Mutations of a minibinder against a Uma2 family endonuclease

The surface this binder covers on its target, a Uma2 family endonuclease from Streptosporangiales, consists of a largely hydrophobic helix face with charged residues at either end, together with a neighbouring strand and loops. The 73-residue minibinder lays two helices across it. All structures and binding outcomes described here are computational estimates, and none has been measured.

Target sequence: MAMRLAFALLPLLEENGWESFTGNVDICIEGPRDTVVPDYCLLPLNAPLWGDREILSSALIMVAEVVSPGSQEMDRVTKPRLYAGCRIPVMLLIDPVASPAAVTVFSDPEDGEYRTTTRTEAGKPLRLPSPVDFDLDTSIFL

Starting binder sequence: SRLEELERRLLRLQRILARLIELKGMFEEDYRQTSSGADKAFDASVIDRIEGYMARAIRKMAETKAQIEAVRQ

Here is the predicted structure of the unmutated complex.
Amino acid sequence: MAMRLAFALLPLLEENGWESFTGNVDICIEGPRDTVVPDYCLLPLNAPLWGDREILSSALIMVAEVVSPGSQEMDRVTKPRLYAGCRIPVMLLIDPVASPAAVTVFSDPEDGEYRTTTRTEAGKPLRLPSPVDFDLDTSIFL
Amino acid sequence: SRLEELERRLLRLQRILARLIELKGMFEEDYRQTSSGADKAFDASVIDRIEGYMARAIRKMAETKAQIEAVRQ
Repeated sequence: MAMRLAFALLPLLEENGWESFTGNVDICIEGPRDTVVPDYCLLPLNAPLWGDREILSSALIMVAEVVSPGSQEMDRVTKPRLYAGCRIPVMLLIDPVASPAAVTVFSDPEDGEYRTTTRTEAGKPLRLPSPVDFDLDTSIFL
Repeated sequence: SRLEELERRLLRLQRILARLIELKGMFEEDYRQTSSGADKAFDASVIDRIEGYMARAIRKMAETKAQIEAVRQ
């Protein structure tokens, strides 16, 4: 799932001066001192890296998470609140465990919550809003 | 300055190429491990597409290096 997302978003990298990671990047959450490893993240190329793979949460443009059967509440509830608290502009939740499989975009973080939520069945087109500004073909997750 | 802009562009292209190499490797590993014919076909097509992105990045790096050399003269 995350690999296919990374492939689909490749046009954004050169176009905007961004880079992406599929795991193996520690996001250092400003304030609470927690560290999280998202399934996918998108950030500017000029963002400071602390060591090889440590990034401040304030640098992130977007994160994505893939729901697993063993962590559904963490992925569906806890992580969106965490990332909204970090003011990450866009979060994508890829939910193959849902019936039917679903993809959700969270945006407009304010006061620790995403104000805007758009959910679609996997296989339908889905707009990733500003600052990503990209039409995602979610059939890649089927 | 023009030179500073070109040097930043070259650095960005180098990092993009590094990410493309890494992503290509992930799809190559998935290709080797999956038993699904549909997944193998998908991975093969994606690898071809990534190679296209890599070739484009390499061409732009060569163009940028030439522009840097021209400015330094």

The target helix presents Met3, Ala6, Phe7 and Leu10, flanked by Arg4 and Glu14. Binder helix 1 runs along this face and reaches the target's strand residue Glu19 and loop residue Leu45, while helix 2 passes over target Arg4, Phe7, Leu10 and Glu14. Each variant is made from, and compared with, the parent sequence, meaning the best design up to that point.

1. R15F, in helix 1, is predicted to weaken binding. Binder Arg15 forms a salt bridge with target Glu19, lies against target Leu45 and hydrogen bonds to its backbone. Phenylalanine keeps only the packing, and the nearby salt bridges from binder Arg19 to target Glu19 and from binder Glu22 to target Arg53 also disappear. The polar end of Arg15 therefore seems to matter, and the mutation is dropped.

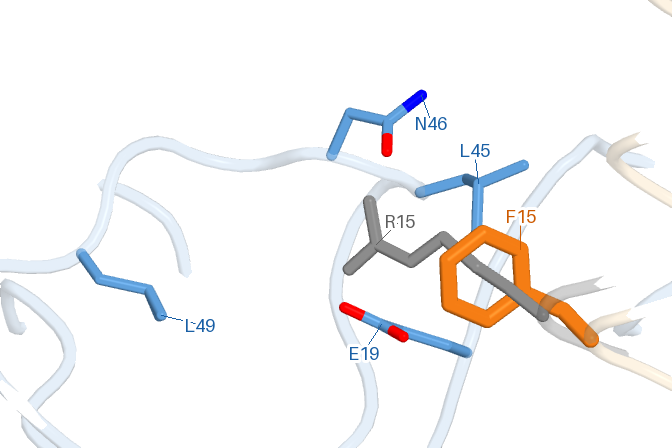
R15F beside target Glu19, Leu45 and Asn46, with the old side chain in gray, the new one in orange and target residues in blue. Dashes in these pictures mark polar contacts in a single prediction; some don't hold up in repeat predictions, and the text doesn't count them.

2. F27Y, also in helix 1, gives a far poorer predicted binder. In the parent sequence, Phe27 sits against target Met3, Arg4 and Phe7. The variant cannot be placed reliably on the target, so there are no new contacts to inspect. One plausible reading is that the added hydroxyl finds neither room nor a hydrogen-bond partner in this hydrophobic spot.

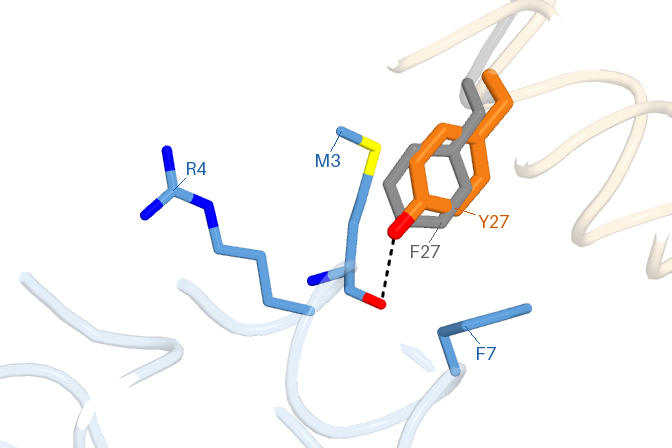
F27Y with target Met3, Arg4 and Phe7.

3. With V46E, in helix 2, predicted affinity is much lower. Binder Val46 rests on the ring of target Phe7, and with glutamate in its place no dependable binding mode emerges. Burying a carboxylate against an aromatic ring strips away its water without supplying a countercharge, which probably accounts for the loss.

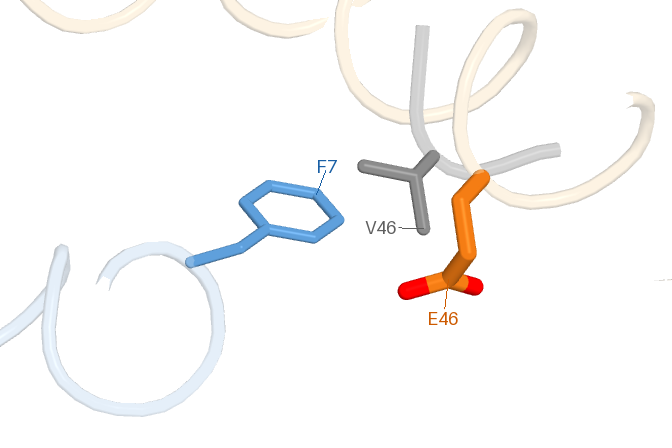
V46E next to target Phe7.

4. R15S, M26F and D30N, all in helix 1, are together predicted to be strongly deleterious. In the parent sequence, Arg15 engages target Glu19 and Leu45, Met26 lies against target Met3, and Asp30 only grazes that methionine. The modelled complex of the variant is too uncertain to interpret. Serine cannot replace the arginine's salt bridge, but the other mutations may share the blame. The starting design remains the parent sequence.

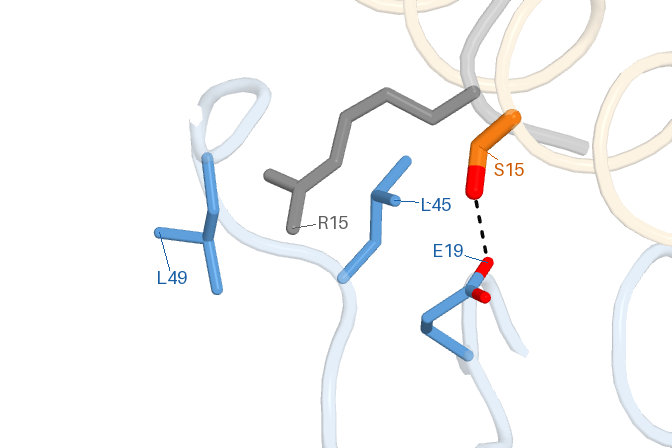
R15S with target Glu19, Leu45 and Leu49.

5. I16L, in helix 1, is predicted to strengthen binding greatly and gives the new parent sequence. Ile16 touches target Glu14 and Leu45, whereas Leu16 settles against target Leu13. Binder Arg19 now also packs against target Glu19, and binder Tyr53 against target Glu14, although binder Lys60 loses its packing and salt bridge with Glu14. The side chains are isomers, so the likely benefit is shape: branching one carbon farther out lets leucine reach a hydrophobic partner on the target helix. Leucine also tends to suit a helix better.

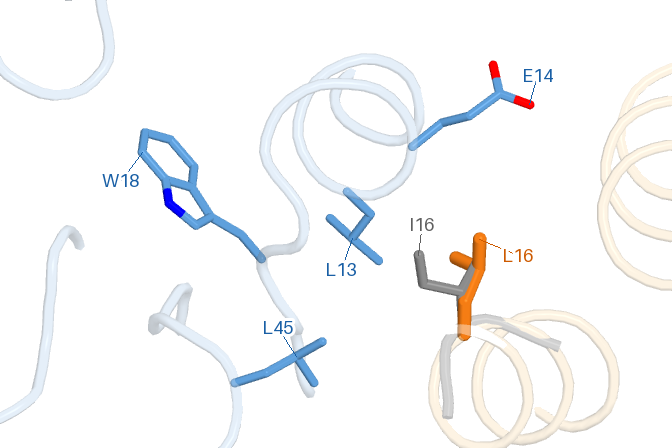
I16L among target Leu13, Glu14, Trp18 and Leu45.

6. The helix 2 combination I50L, Y53L and R56Q lowers predicted affinity. Leu50 still meets target Phe7, but Leu53 hardly reaches target Leu10, where the tyrosine covers both Leu10 and Glu14. Gln56 gives up the salt bridge to target Glu14, and its replacement by one from binder Lys60 is apparently not enough. The contacts point to positions 53 and 56, though neither is tested alone.

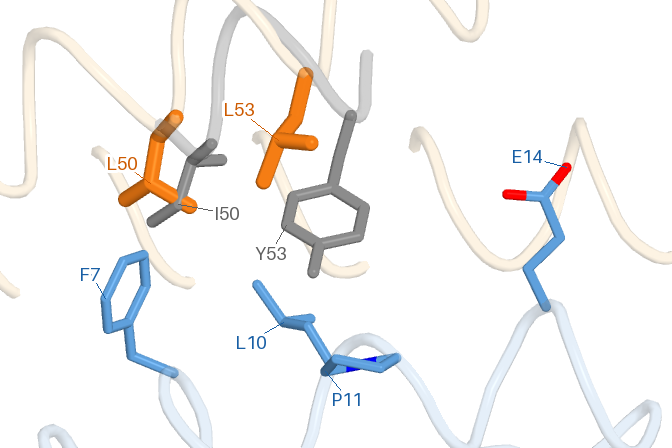
I50L and Y53L with target Phe7, Leu10, Pro11 and Glu14.

7. R49K with Q73N is predicted to be neutral. In helix 2, Lys49 leans on target Phe7 as the arginine does, presumably through the aliphatic stem they have in common. Binder residue 73, at the C terminus, has no lasting contact with the target in either form. The parent sequence is unchanged.

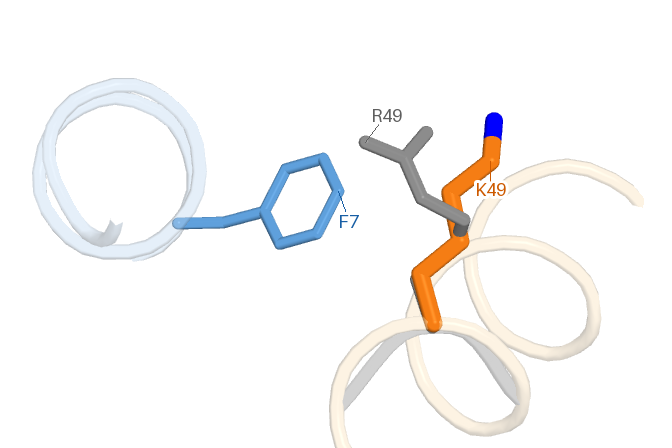
R49K beside target Phe7.

8. R12H, V46A and R49Q make a better predicted binder, and all three are carried forward. In helix 1, Arg12 touches only target Leu45; His12 keeps that contact, adds target Gly17 and hydrogen bonds to the backbone of target Leu13. In helix 2, Ala46 and Gln49 both stay on target Phe7. Binder Phe42 extends to target Phe7 and Ile140, and binder Leu23 to target Met3. The smaller alanine may let helix 2 sit closer, but its contribution cannot be separated from those of the other mutations.

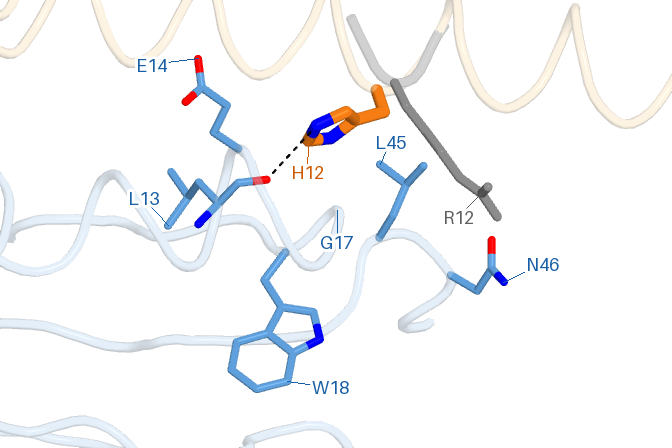
R12H with target Leu13, Gly17, Trp18 and Leu45.

9. A46Y is predicted to be deleterious. The tyrosine reaches target Arg4 as well as Phe7, and new contacts form from binder Met26 to target Thr22 and from binder Tyr53 to Phe7. However, binder Phe27 comes off Phe7, binder Asp30 leaves target Met3, and binder Asp39 loses its salt bridge with Arg4. A large ring here seems to win its own contacts by displacing its neighbours, and alanine stays.

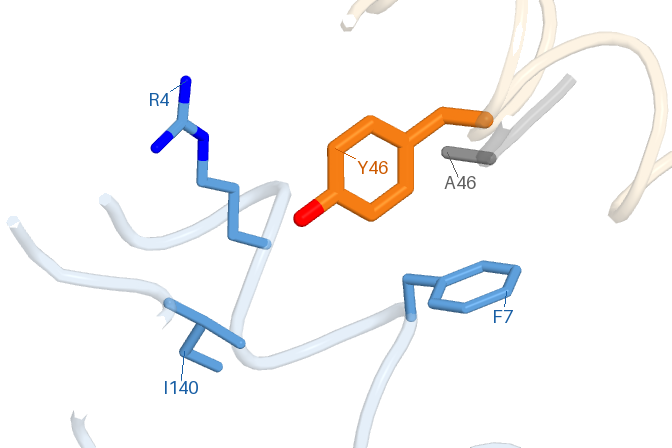
A46Y with target Arg4, Phe7 and Ile140.

10. Predicted affinity falls sharply with H12R, D39T and F42M. Back as arginine, binder residue 12 touches only target Leu45. In helix 2, Thr39 loses the salt bridge to target Arg4, and Met42 merely brushes Arg4, where phenylalanine spans target Arg4, Phe7 and Ile140. Binder Phe27 also lets go of Arg4, and binder Leu23 of target Met3. Loosening both ends of the interface at once may explain the size of the drop.

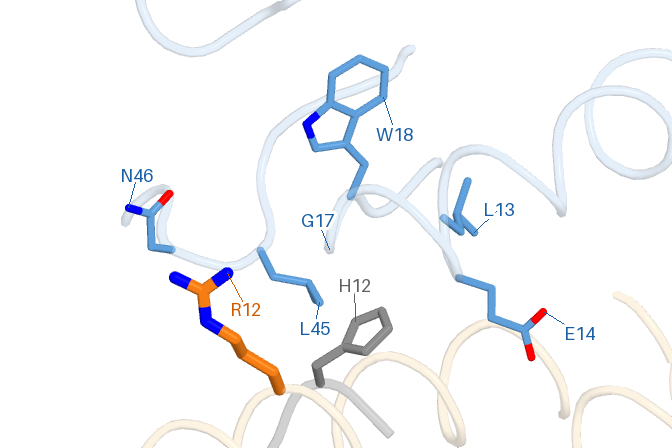
H12R near target Leu13, Gly17, Trp18 and Leu45.

11. M26S, F42W and I50V leave predicted binding about where it is. Each new side chain keeps the old one's target partners: Met3 for Ser26; Arg4, Phe7 and Ile140 for Trp42; and Phe7 for Val50. Position 42 thus appears to accept another aromatic ring, and position 50 a slightly smaller hydrophobe. None of these mutations is kept.

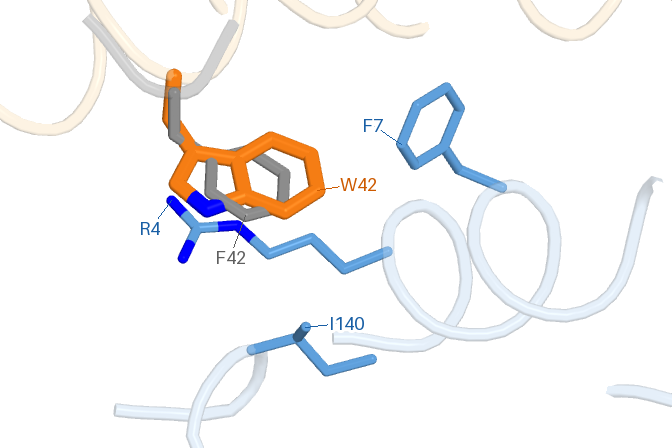
F42W with target Arg4, Phe7 and Ile140.

12. D39Q with F42S is a poorer predicted binder. Gln39 still hydrogen bonds to target Arg4 but lacks the aspartate's charge, and Ser42 is too short to stay in touch with target Arg4, Phe7 or Ile140. Binder Phe27 again loses Arg4. As in variant 10, positions 39 and 42 change together, so the inference applies to the pair: the target arginine seems best served by an acid for its charge and a ring to lie against.

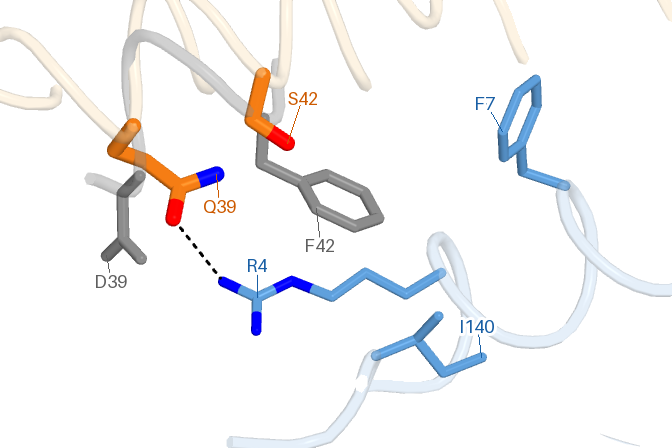
F42S and D39Q beside target Arg4, Phe7 and Ile140.

13. R19F and M26Q, both in helix 1, are predicted to be beneficial and enter the parent sequence. Binder Arg19 packs against target Glu19 and Phe21 and pairs with the glutamate, but also sits near the like charge of target Arg53. Phe19 instead nestles among target Ala6, Leu10, Leu13, Ser20 and Thr22, between helix and strand. Gln26 trades packing on target Met3 for a hydrogen bond to Thr22. Binder Arg8 and Leu11 now reach target Leu45, and binder His12 bonds to the backbone of target Trp18, while the salt bridge from binder Glu22 to target Arg53 is lost. Filling this groove and removing a repulsion probably outweigh the lost ion pairs, although Gln26 may contribute too.

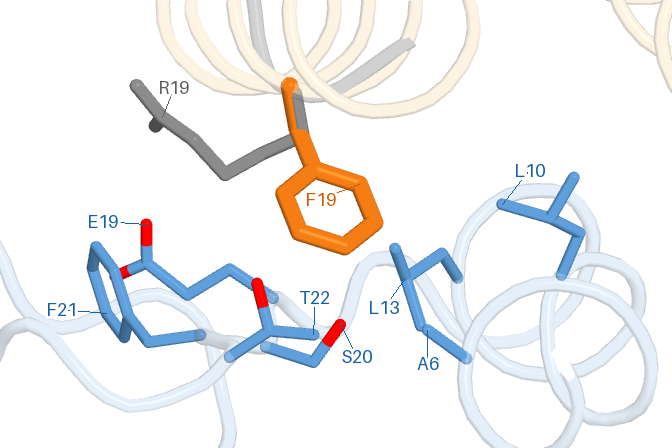
R19F among target Ala6, Leu10, Leu13, Glu19, Ser20, Phe21 and Thr22.

14. H12F makes essentially no difference to predicted affinity. Phenylalanine cannot form the histidine's hydrogen bonds to the backbone of target Leu13 and Trp18, but it keeps target Gly17 and Leu45 and packs against Leu13. Extra nonpolar contact may make up for the missing bonds. Histidine is retained.

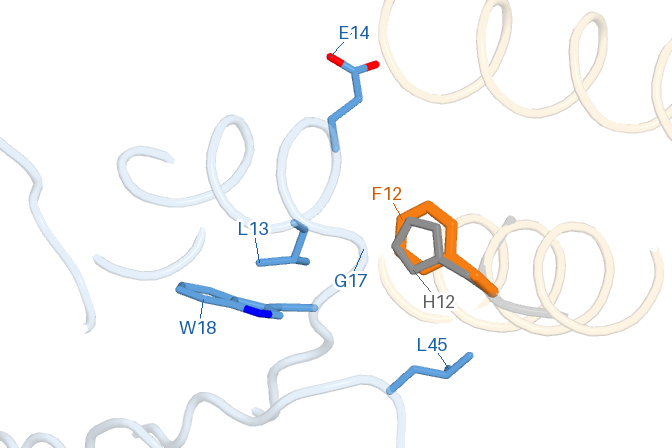
H12F with target Leu13, Gly17, Trp18 and Leu45.

15. I47V, in helix 2, is predicted to be neutral and is not kept. Neither side chain makes a persistent contact with the target, so removing a methyl group here would be expected to matter little. Binder Gln26 picks up a contact with target Met3, to no evident effect.

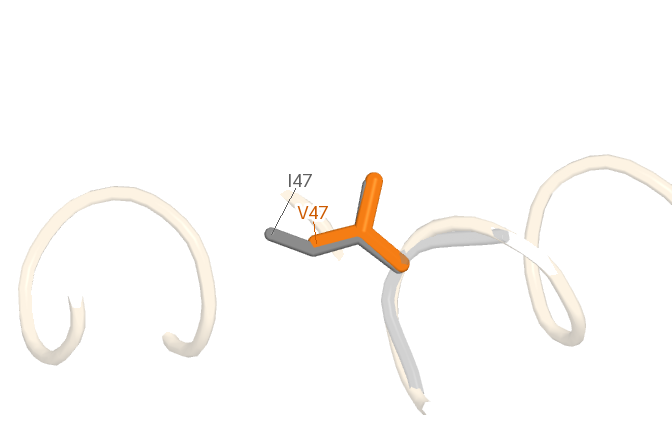
I47V, with no target residue close enough to be drawn.

16. With Q49K, predicted affinity is about the same, and glutamine stays. Both side chains lie against target Phe7. Arginine does so too, which suggests that this binder position uses the methylene groups of a long side chain and is fairly indifferent to its tip.

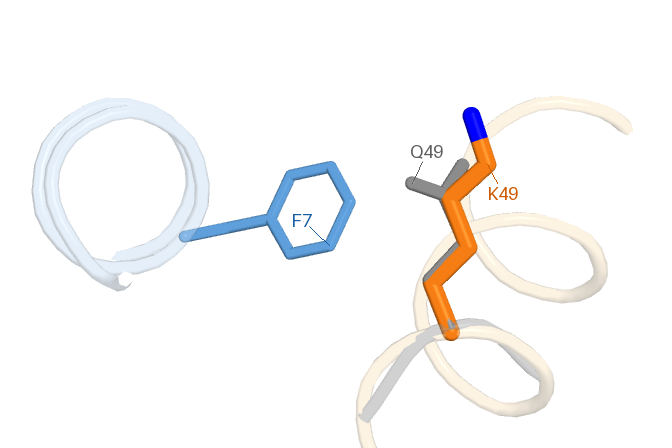
Q49K next to target Phe7.

17. A46Y with I50Q is predicted to weaken binding. Both positions still touch target Phe7, and Tyr46 adds target Arg4. Binder Tyr53 gains Phe7 and binder Gln26 gains target Met3, but binder Phe42 loses target Phe7 and Ile140, and binder Leu23 loses target Leu10. The tyrosine again appears to crowd out other contacts, as in variant 9. A polar amide at position 50 may add to the cost.

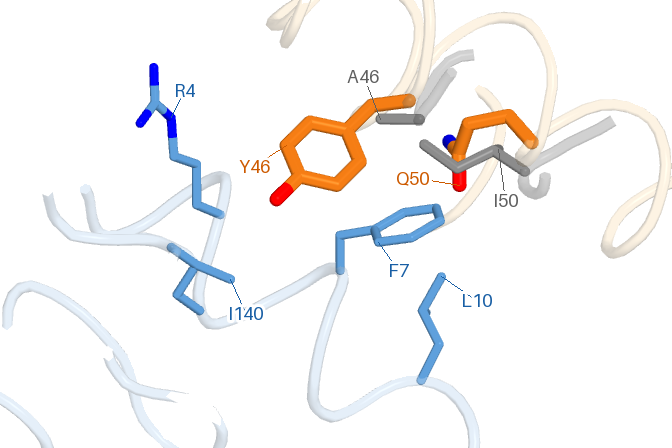
A46Y and I50Q with target Arg4, Phe7, Leu10 and Ile140.

18. F19H, E22D and L23F, in helix 1, give a poorer predicted binder. His19 only skims target Leu10, Leu13 and Ser20 in the groove that phenylalanine fills, and the shorter Asp22 loses the glutamate's hydrogen bond to target Asn24. Phe23 keeps the leucine's partners, target Met3, Ala6, Phe7 and Leu10. Binder Arg8 and Leu11 leave target Leu45, and binder His12 loses its bond to target Trp18. Much of what appears in variant 13 is undone, which makes the smaller, more polar ring at position 19 a likely but unproven cause.

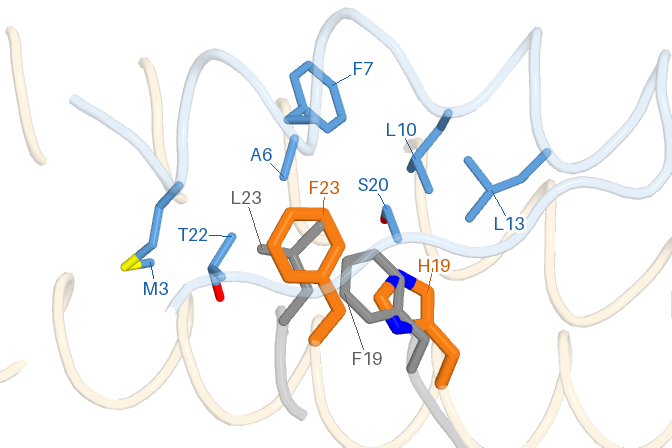
L23F and F19H with target Met3, Ala6, Phe7, Leu10, Leu13, Ser20 and Thr22.

The best design overall is variant 13, which carries R12H, I16L, R19F, M26Q, V46A and R49Q. It is a far better predicted binder than the starting design, and its interface is modelled with confidence.

Final binder sequence: SRLEELERRLLHLQRLLAFLIELKGQFEEDYRQTSSGADKAFDASAIDQIEGYMARAIRKMAETKAQIEAVRQ

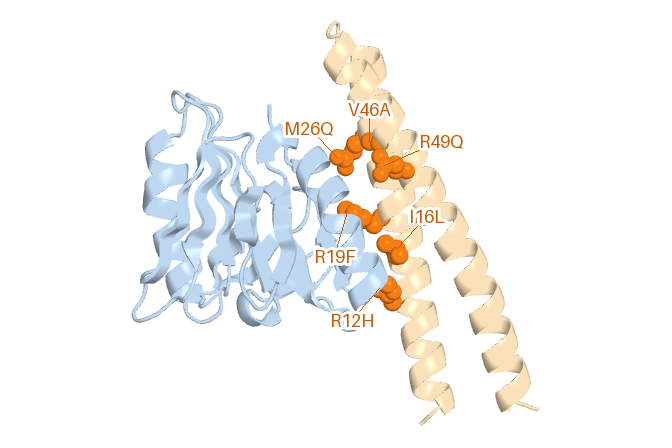
The whole final complex, with the target in pale blue, the binder in pale orange and the side chains that differ from the start as orange spheres.

The predictions favor a binder that covers the hydrophobic face of the target helix with closely fitting side chains. On helix 1, the clearest preferences are leucine over isoleucine at position 16, against target Leu13, and phenylalanine over tyrosine at 27, against target Met3, Arg4 and Phe7. Phenylalanine at 19 appears to suit the groove between helix and strand, though that evidence comes from combined mutations, and binder Leu20 and Leu23 complete the patch. On helix 2, target Phe7 is best surrounded by an aromatic ring at 42, a small nonpolar residue at 46 and an aliphatic one at 50.

Around this core, the favored designs answer the target's charges: binder Arg15 pairs with target Glu19, binder Asp39 with target Arg4, and binder Arg56 with target Glu14, which binder Tyr53 also covers. Binder position 12 takes histidine or phenylalanine, and positions 26, 47 and 49 show some latitude. The predictions argue against a hydroxyl on the ring at 27, an acid or a bulky ring at 46, and giving up the arginine at 15. They also disfavor removing the ring and the neighbouring charge together, whether at 42 and 39 or at 53 and 56.